# Mutating a minibinder against an Exiguobacterium URO-D domain protein

An isoleucine on a target loop sits between two binder helices, with an arginine and a lysine close by in the sequence. It marks one side of the binding site on a uroporphyrinogen decarboxylase (URO-D) domain-containing protein from Exiguobacterium. All structures and outcomes here are computed predictions, plausible but untested by experiment.

Target sequence: MSETLERYPPDQFMIPCHLIGKNFSPRVASEKTGIRFYTQTEVGEMERIGKQIATHGHASFEPPMEFQQMENPYIGLFWMVDTLTEHIDTLRSCGADHIYIDLGVIYYGDLKLGFDPDFLMKLANLKIEFWISGYEEKGENS

Starting binder, 84 residues: MDEEEIADFIAKVEVALIVYQFIVRQYLKNPKFRPIVEDSKYIFFKMVEILKSLANSTKNEKLREELEKLSDDFQELLFVVKQR

Modelled complex:
């Protein structure tokens, strides 16, 4: 019996969608779609972090909390693609000309992601960028 | 965590957020600080995870809202540092 044999925790996903555009208004987009943005900057506003006057509108949203606390971490990603499928034309009409998902993953050992063909097709139909950022969790005592 | 421990944690995280916002702002002004900021990406991700976990676990609506807001603020920091 080996005391050094451990099972890794499941990978953890962060699933933001970012919307950016020179003429993009997050307020208008939220009103038209019902999407709640956890951060937003209108053109002409002072950026909270950079303290510069924003030349582009910016908004970010993520799956609701109940889709983030599932045994299957992909459920939030499915929600995001479905939500974008419903609203992408409206978001673009509000001036969001750069829309992307930036999937963040904390992983243990090897990073392993699997996407079935139906998901890949839905994602491709959105015509958005899909980014993946992996962050390795290093073990202690190993 | 009980509610007093969560409230104390929130206060400490609020101070840390101010410090990290300042650090990221310096990076935006002078990219030679990039190595310091690169180490912070993992910290921001983990902080978001911790804050969401606490928000999901507490029955106190006010504390949950504060935790969710802090989580959003660290997500914004992560977004800013991942811009090139």
């Amino acid at each position: 019996m080996s005391e050094t044999l451990e099972r890794y925790p499941p990978d953890q996903f962060m699933i933001p969608c970012h919307l950016i555009g020179k003429n993009f208004s997050p307020r208008v987009a939220s009103e038209k779609t019902g999407i709640r943005f956890y951060t937003q900057t209108e053109v002409g506003e002072m950026e909270r972090i950079g303290k510069q006057i924003a030349t582009h509108g910016h908004a970010s949203f993520e799956p609701p909390m109940e889709f983030q606390q599932m045994e299957n971490p992909y459920i939030g990603l499915f929600w995001m693609v479905d939500t974008l499928t419903e609203h992408i034309d409206t978001l673009r009409s509000c001036g969001a000309d750069h829309i992307y998902i930036d999937l963040g993953v904390i992983y243990y050992g090897d990073l392993k992601l699997g996407f079935d063909p139906d998901f890949l097709m839905k994602l491709a139909n959105l015509k958005i960028e899909f980014w993946i950022s992996g962050y390795e969790e290093k073990g202690e005592n190993s | 965590m009980d509610e007093e421990e969560i409230a104390d944690f929130i206060a400490k995280v609020e101070v840390a957020l101010i410090v990290y916002q300042f650090i990221v702002r310096q990076y935006l002004k002078n990219p030679k600080f990039r190595p310091i900021v690169e180490d912070s990406k993992y910290i921001f991700f983990k902080m978001v995870e911790i804050l969401k976990s606490l928000a999901n676990s507490t029955k106190n609506e006010k504390l949950r809202e504060e935790l969710e807001k802090l989580s959003d603020d660290f997500q914004e920091l992560l977004f800013v540092v991942k811009q090139r």

Binder helices 1 and 3 meet that isoleucine, Ile49, while helices 2 and 3 lie across the target's strands. Each variant is made from, and compared with, the parent sequence, meaning the best design so far.

(1) Following V24N, R25I and Q75E, the binder is predicted to bind far more weakly. In the parent, Val24 touches target Ile49, Arg25 hydrogen-bonds to that residue's backbone, and Gln75 bonds to target Tyr38 and Glu62. The variant cannot be placed reliably, so its contacts are unknown. A carboxylate beside Glu62 may be repelled, but the loop contacts could matter as much.

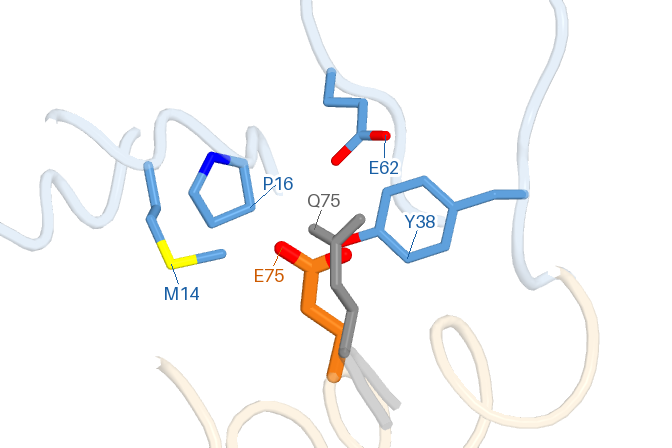
Q75E beside target Met14, Tyr38 and Glu62, with the old side chain gray, the new one orange and target residues blue. In every panel, a dashed line is a polar contact in that particular model; only those that persist from model to model count as bonds in the text.

(2) Q75I, F79Q and V80I probably impair binding severely. The parent's Phe79 rests against target His18, Ile20 and His58, and its Val80 against Ile49. No dependable arrangement emerges for the variant. Isoleucine cannot reproduce the side-chain hydrogen bonds of Gln75, and glutamine lacks the broad nonpolar face of Phe79, so either loss could contribute.

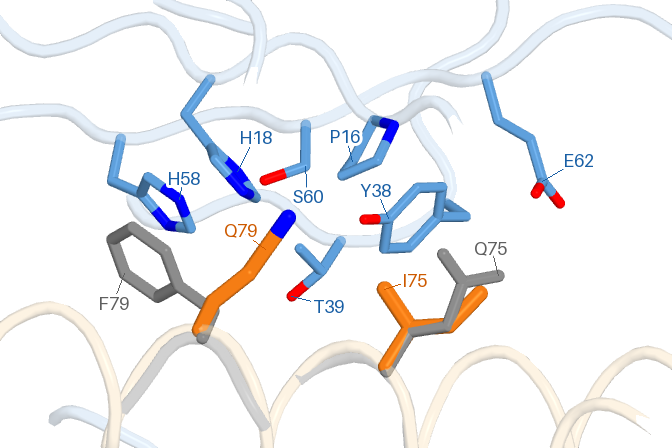
F79Q and Q75I, laid onto the parent's pose, near target His18, Tyr38, His58 and Glu62.

(3) Against the target, R25Y, Y42Q and K52Q make for a much worse predicted binder. The parent's Lys52 forms a salt bridge with target Glu62, Tyr42 lies against target Tyr135, and Arg25 holds the Ile49 loop. Neutral glutamine cannot keep the salt bridge, but with all three sites altered and the binding mode uncertain, the cause remains open.

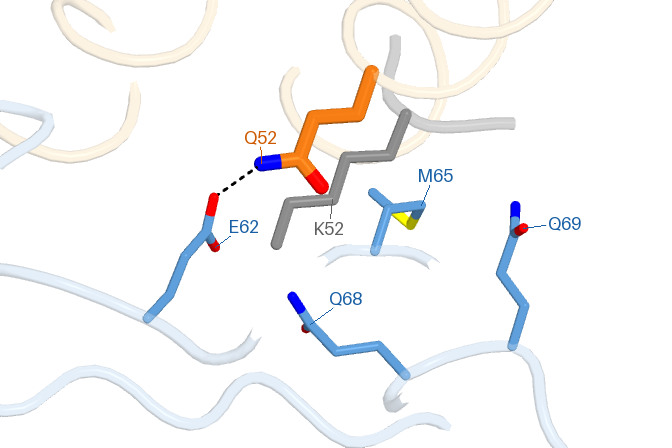
K52Q near target Glu62, Met65 and Gln68.

(4) Carrying Y42K, E49N and D72N, the binder is improved in predicted binding. Lys42 keeps the contact with target Tyr135, replaces a hydrogen bond to Glu137 with a salt bridge, and bonds to the Glu136 backbone. Asn49 preserves the hydrogen bond to target Gln12. Asn72 still touches target Tyr38 but no longer puts a negative charge near Glu62. Better charge matching is a reasonable inference, though no mutation is isolated. All three enter the parent sequence.

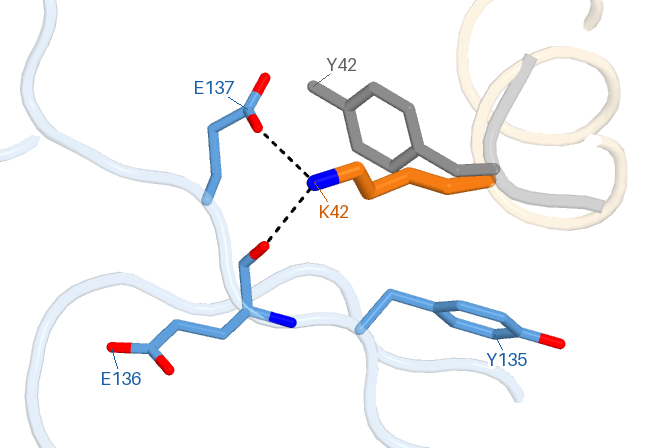
Y42K beside target Tyr135, Glu136 and Glu137.

(5) The computed verdict on K52R and E76V is reduced binding. Arg52 retains the salt bridge to target Glu62 but loses lysine's contacts with Met65 and Gln68. Val76 touches target Thr39, giving up glutamate's salt bridge to Arg48 and its contact with Ile49. Conserving a charge, as at position 52, need not conserve the surrounding interactions.

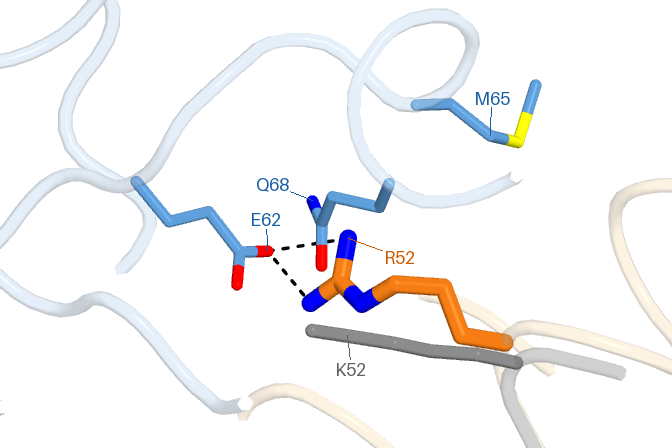
K52R near target Glu62, Met65 and Gln68.

(6) With K41Q and L78M on the binder, predicted affinity increases. Gln41 lies against target Tyr135 and Met78 against target Met14, as their predecessors did, so these contacts alone do not explain the gain. Flexible methionine may simply fit better. Elsewhere, binder Arg25 settles against target Ile49 and Gly50, and the backbone of binder Arg84 bonds to Tyr100, while binder Lys82 loses its salt bridge to Asp102. Both mutations are carried forward.

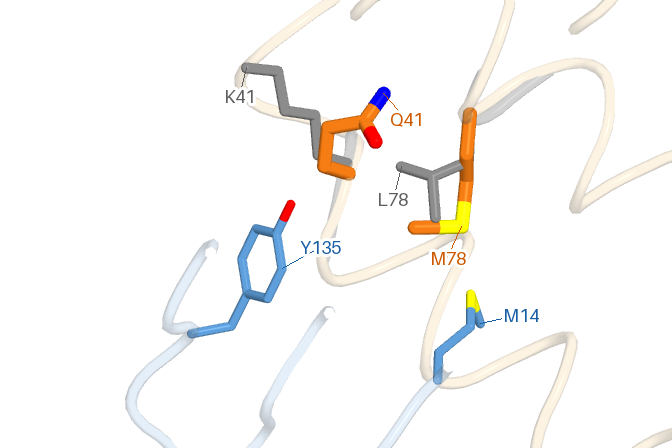
L78M and K41Q with target Met14 and Tyr135.

(7) Following F45M and L70I, the binder is expected to bind far more weakly. The parent's Phe45 fills a patch formed by target Phe13, Met14, Gly104, Val105, Ile106 and Tyr135, whereas Leu70 has no persistent target contact. The variant has no trustworthy placement. Losing the ring is the obvious suspect, although a β-branched isoleucine could also disturb helix 3.

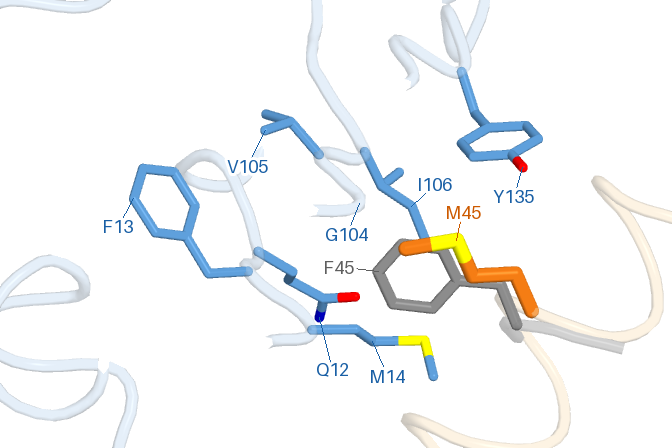
F45M among target Phe13, Met14, Ile106 and Tyr135.

(8) F45M, E76L and V80I probably weaken binding greatly. Besides removing the ring, they eliminate the charge that pairs binder Glu76 with target Arg48 and enlarge the side chain at position 80, next to target Ile49. The complex is again too uncertain to show what the new residues touch.

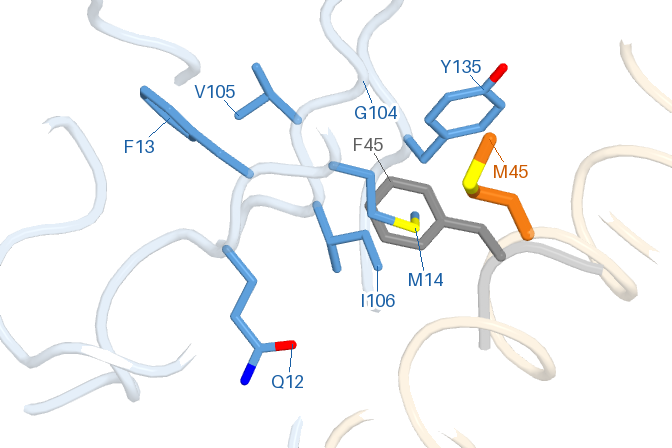
F45M with target Met14, Gly104, Val105 and Ile106.

(9) R25E, F45M and N56Y make for a worse binder in the model. Met45 keeps most of phenylalanine's partners but loses target Phe13. Glu25 bonds to the target's Gly50 backbone in place of arginine's broader hold on Ile49 through Lys51. Tyr56 reaches target Met65, Glu66 and Gln69, where asparagine only grazed Met65. Methionine at 45 can therefore occupy the patch, but the added tyrosine contacts apparently do not offset the losses.

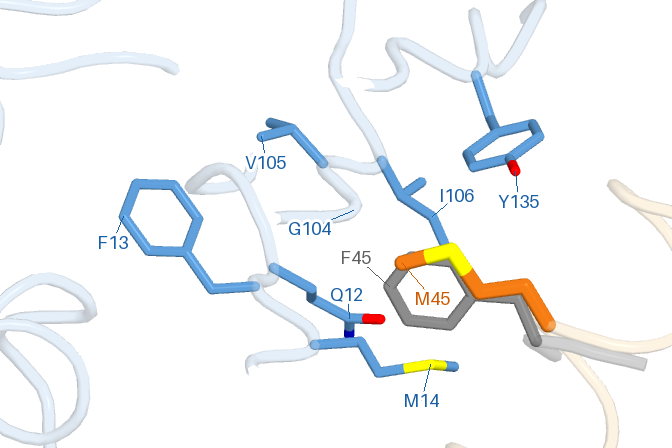
F45M near target Gln12, Phe13, Met14 and Tyr135.

(10) Carrying Q75M, F79Q and R84Q, the binder is heavily impaired in predicted binding. Met75 lies against target Met14, Tyr38 and Glu62, without glutamine's hydrogen bond. Gln79 bonds to target His18 and Ser60 but leaves Ile20 and His58. Gln84 makes no lasting contact, whereas Arg84 paired with target Asp102, bonded to Ser133 and touched Tyr100 and Trp131. New polar contacts seem a poor exchange for this lost packing.

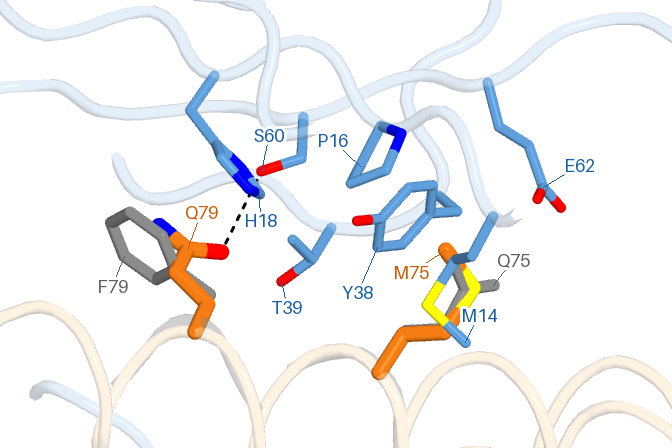
Q75M and F79Q near target Met14, His18, Tyr38, Ser60 and Glu62.

(11) The verdict on R25E and V48A is reduced binding in the model. Glu25 avoids arginine's like charge near target Lys51, but also loses contact with it and shifts its hydrogen bond from the Ile49 backbone to that of Gly50. Binder Val24 loses Ile49, and Ala48 scarcely reaches target Met14, which valine covered. Close packing may matter more here than relieving a repulsion.

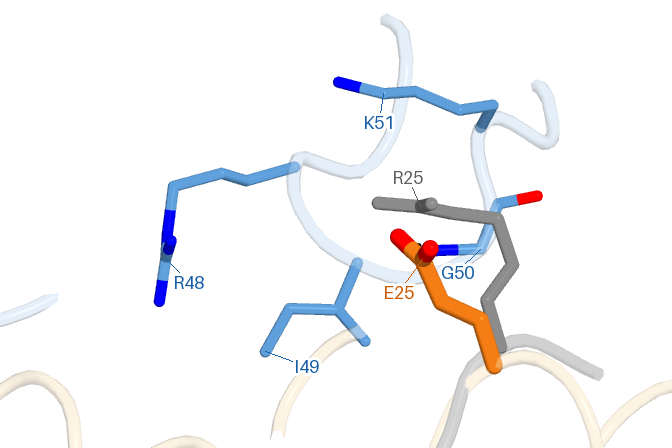
R25E beside target Arg48, Ile49, Gly50 and Lys51.

(12) With R25E, F79A and R84Y, computed affinity falls sharply. Glu25 again bonds to the target's Gly50 backbone. Ala79 only brushes target His18, and Tyr84 holds none of arginine's partners. The drop exceeds those of the other R25E variants, which suggests a cost at position 79, position 84 or both.

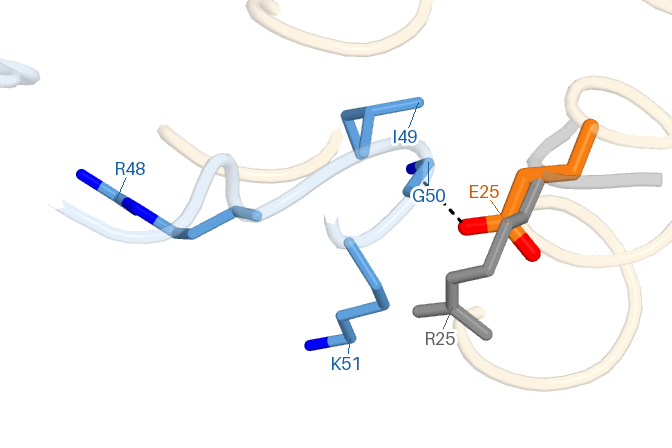
R25E against target residues Arg48 through Lys51.

(13) Following D73T and Q75M, the binder is predicted to bind about as strongly as before. Thr73 replaces a salt bridge to target Arg48 with a hydrogen bond and packing. Met75 trades its hydrogen bond to target Glu62 for wider contact that includes Met14. Methionine thus seems tolerable here, pointing to F79Q or R84Q as the likelier trouble in variant 10. The parent sequence is kept.

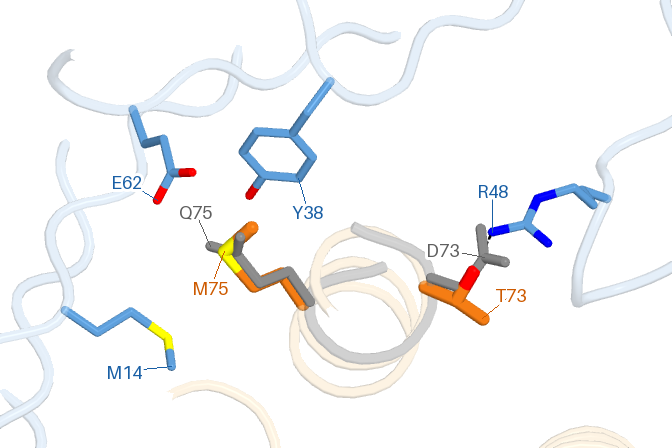
Q75M and D73T with target Met14, Tyr38, Arg48 and Glu62.

(14) V24I and Q75Y probably impair binding severely. Ile24, although larger than valine, hardly meets target Ile49, and neighbouring Arg25 loses target Gly50. Tyr75 keeps the hydrogen bond to target Glu62 and the contact with Tyr38, adding Met14 and Pro16. These contacts do not readily explain so large a loss, though extra bulk might shift how the helices sit.

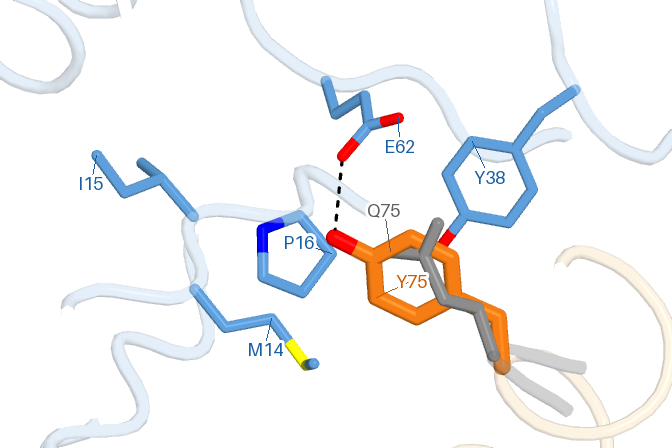
Q75Y among target Met14, Pro16, Tyr38 and Glu62.

(15) E76Y and M78F make for a far poorer predicted binder. Tyr76 touches target Arg48 and Ile49 and bonds to the Arg48 backbone, but the salt bridge is gone. Phe78 meets target Met14, as methionine did. Binder Gln21 loses its contact with Ile49, and Arg25 its hydrogen bond there, suggesting that one or both rings unsettle helix 1 at the loop.

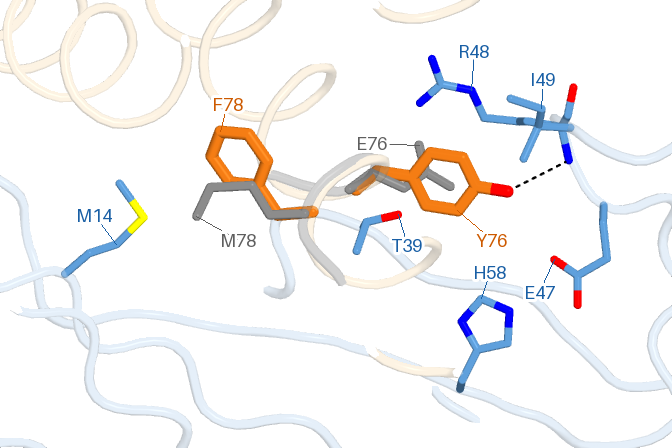
E76Y and M78F near target Met14, Arg48 and Ile49.

(16) Carrying K46Y, K52F and R84V, the binder is greatly impaired in modelled binding. Tyr46 touches target Ile106 and hydrogen-bonds to Glu137, Phe52 lies against target Glu62, Met65 and Gln68, and Val84 finds no steady partner. The original residues formed salt bridges with Glu137, Glu62 and Asp102, respectively. Aromatic contact apparently cannot make up for the charges removed along this acidic surface.

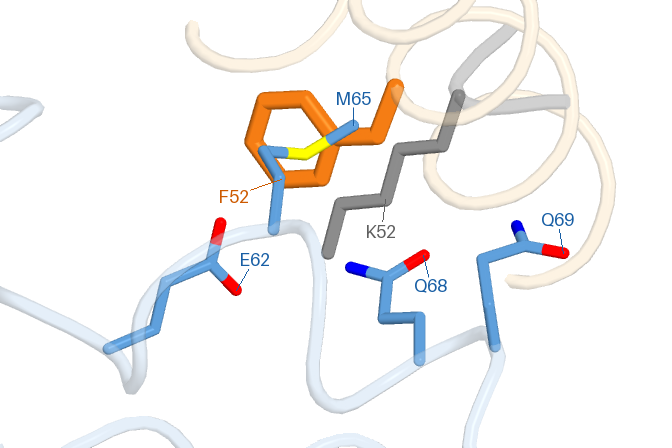
K52F beside target Glu62, Met65 and Gln68.

The best design overall is variant 6, which carries K41Q, Y42K, E49N, D72N and L78M. It is predicted to bind far better than the starting binder, and its interface is modelled with confidence.

Final sequence: MDEEEIADFIAKVEVALIVYQFIVRQYLKNPKFRPIVEDSQKIFFKMVNILKSLANSTKNEKLREELEKLSNDFQELMFVVKQR

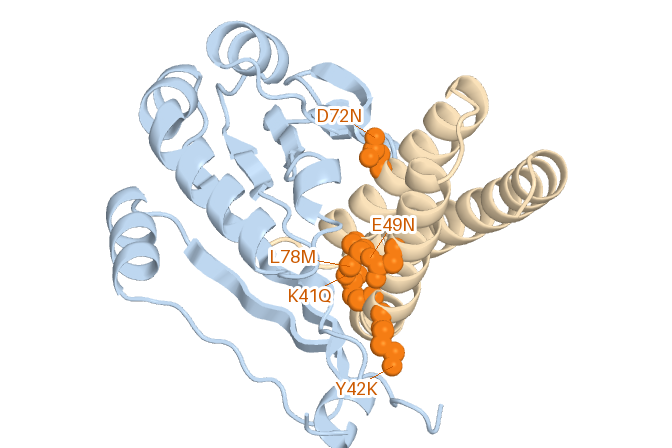
The final complex, with the target pale blue, the binder pale orange and side chains that differ from the start as orange spheres.

The predictions favor a nonpolar centre on the binder: Phe45 on the target patch around Met14 and Ile106, Val48 and Met78 against Met14, and Phe79 against His18, Ile20 and His58. Every variant replacing either phenylalanine fares worse, although always alongside other mutations.

Around this centre, they favor complementary charges. Binder Lys42 and Lys46 pair with target Glu137, Lys52 with Glu62, Arg84 with Asp102, and Glu76 with Arg48. Neutral side chains suit binder positions 72 and 75 near target Glu62, and the amides of Gln41 and Asn49 serve against target Tyr135 and Gln12. At the target's Ile49 loop, the preferred binder keeps Val24, Leu77 and Val80 for packing, and Arg25 for its hydrogen bond to the backbone, despite nearby Lys51.

The predictions argue against shrinking the nonpolar anchors, stripping away several salt bridges, or crowding helix 3 with new aromatic rings at positions 75, 76 and 78, even when the replacements make new contacts of their own.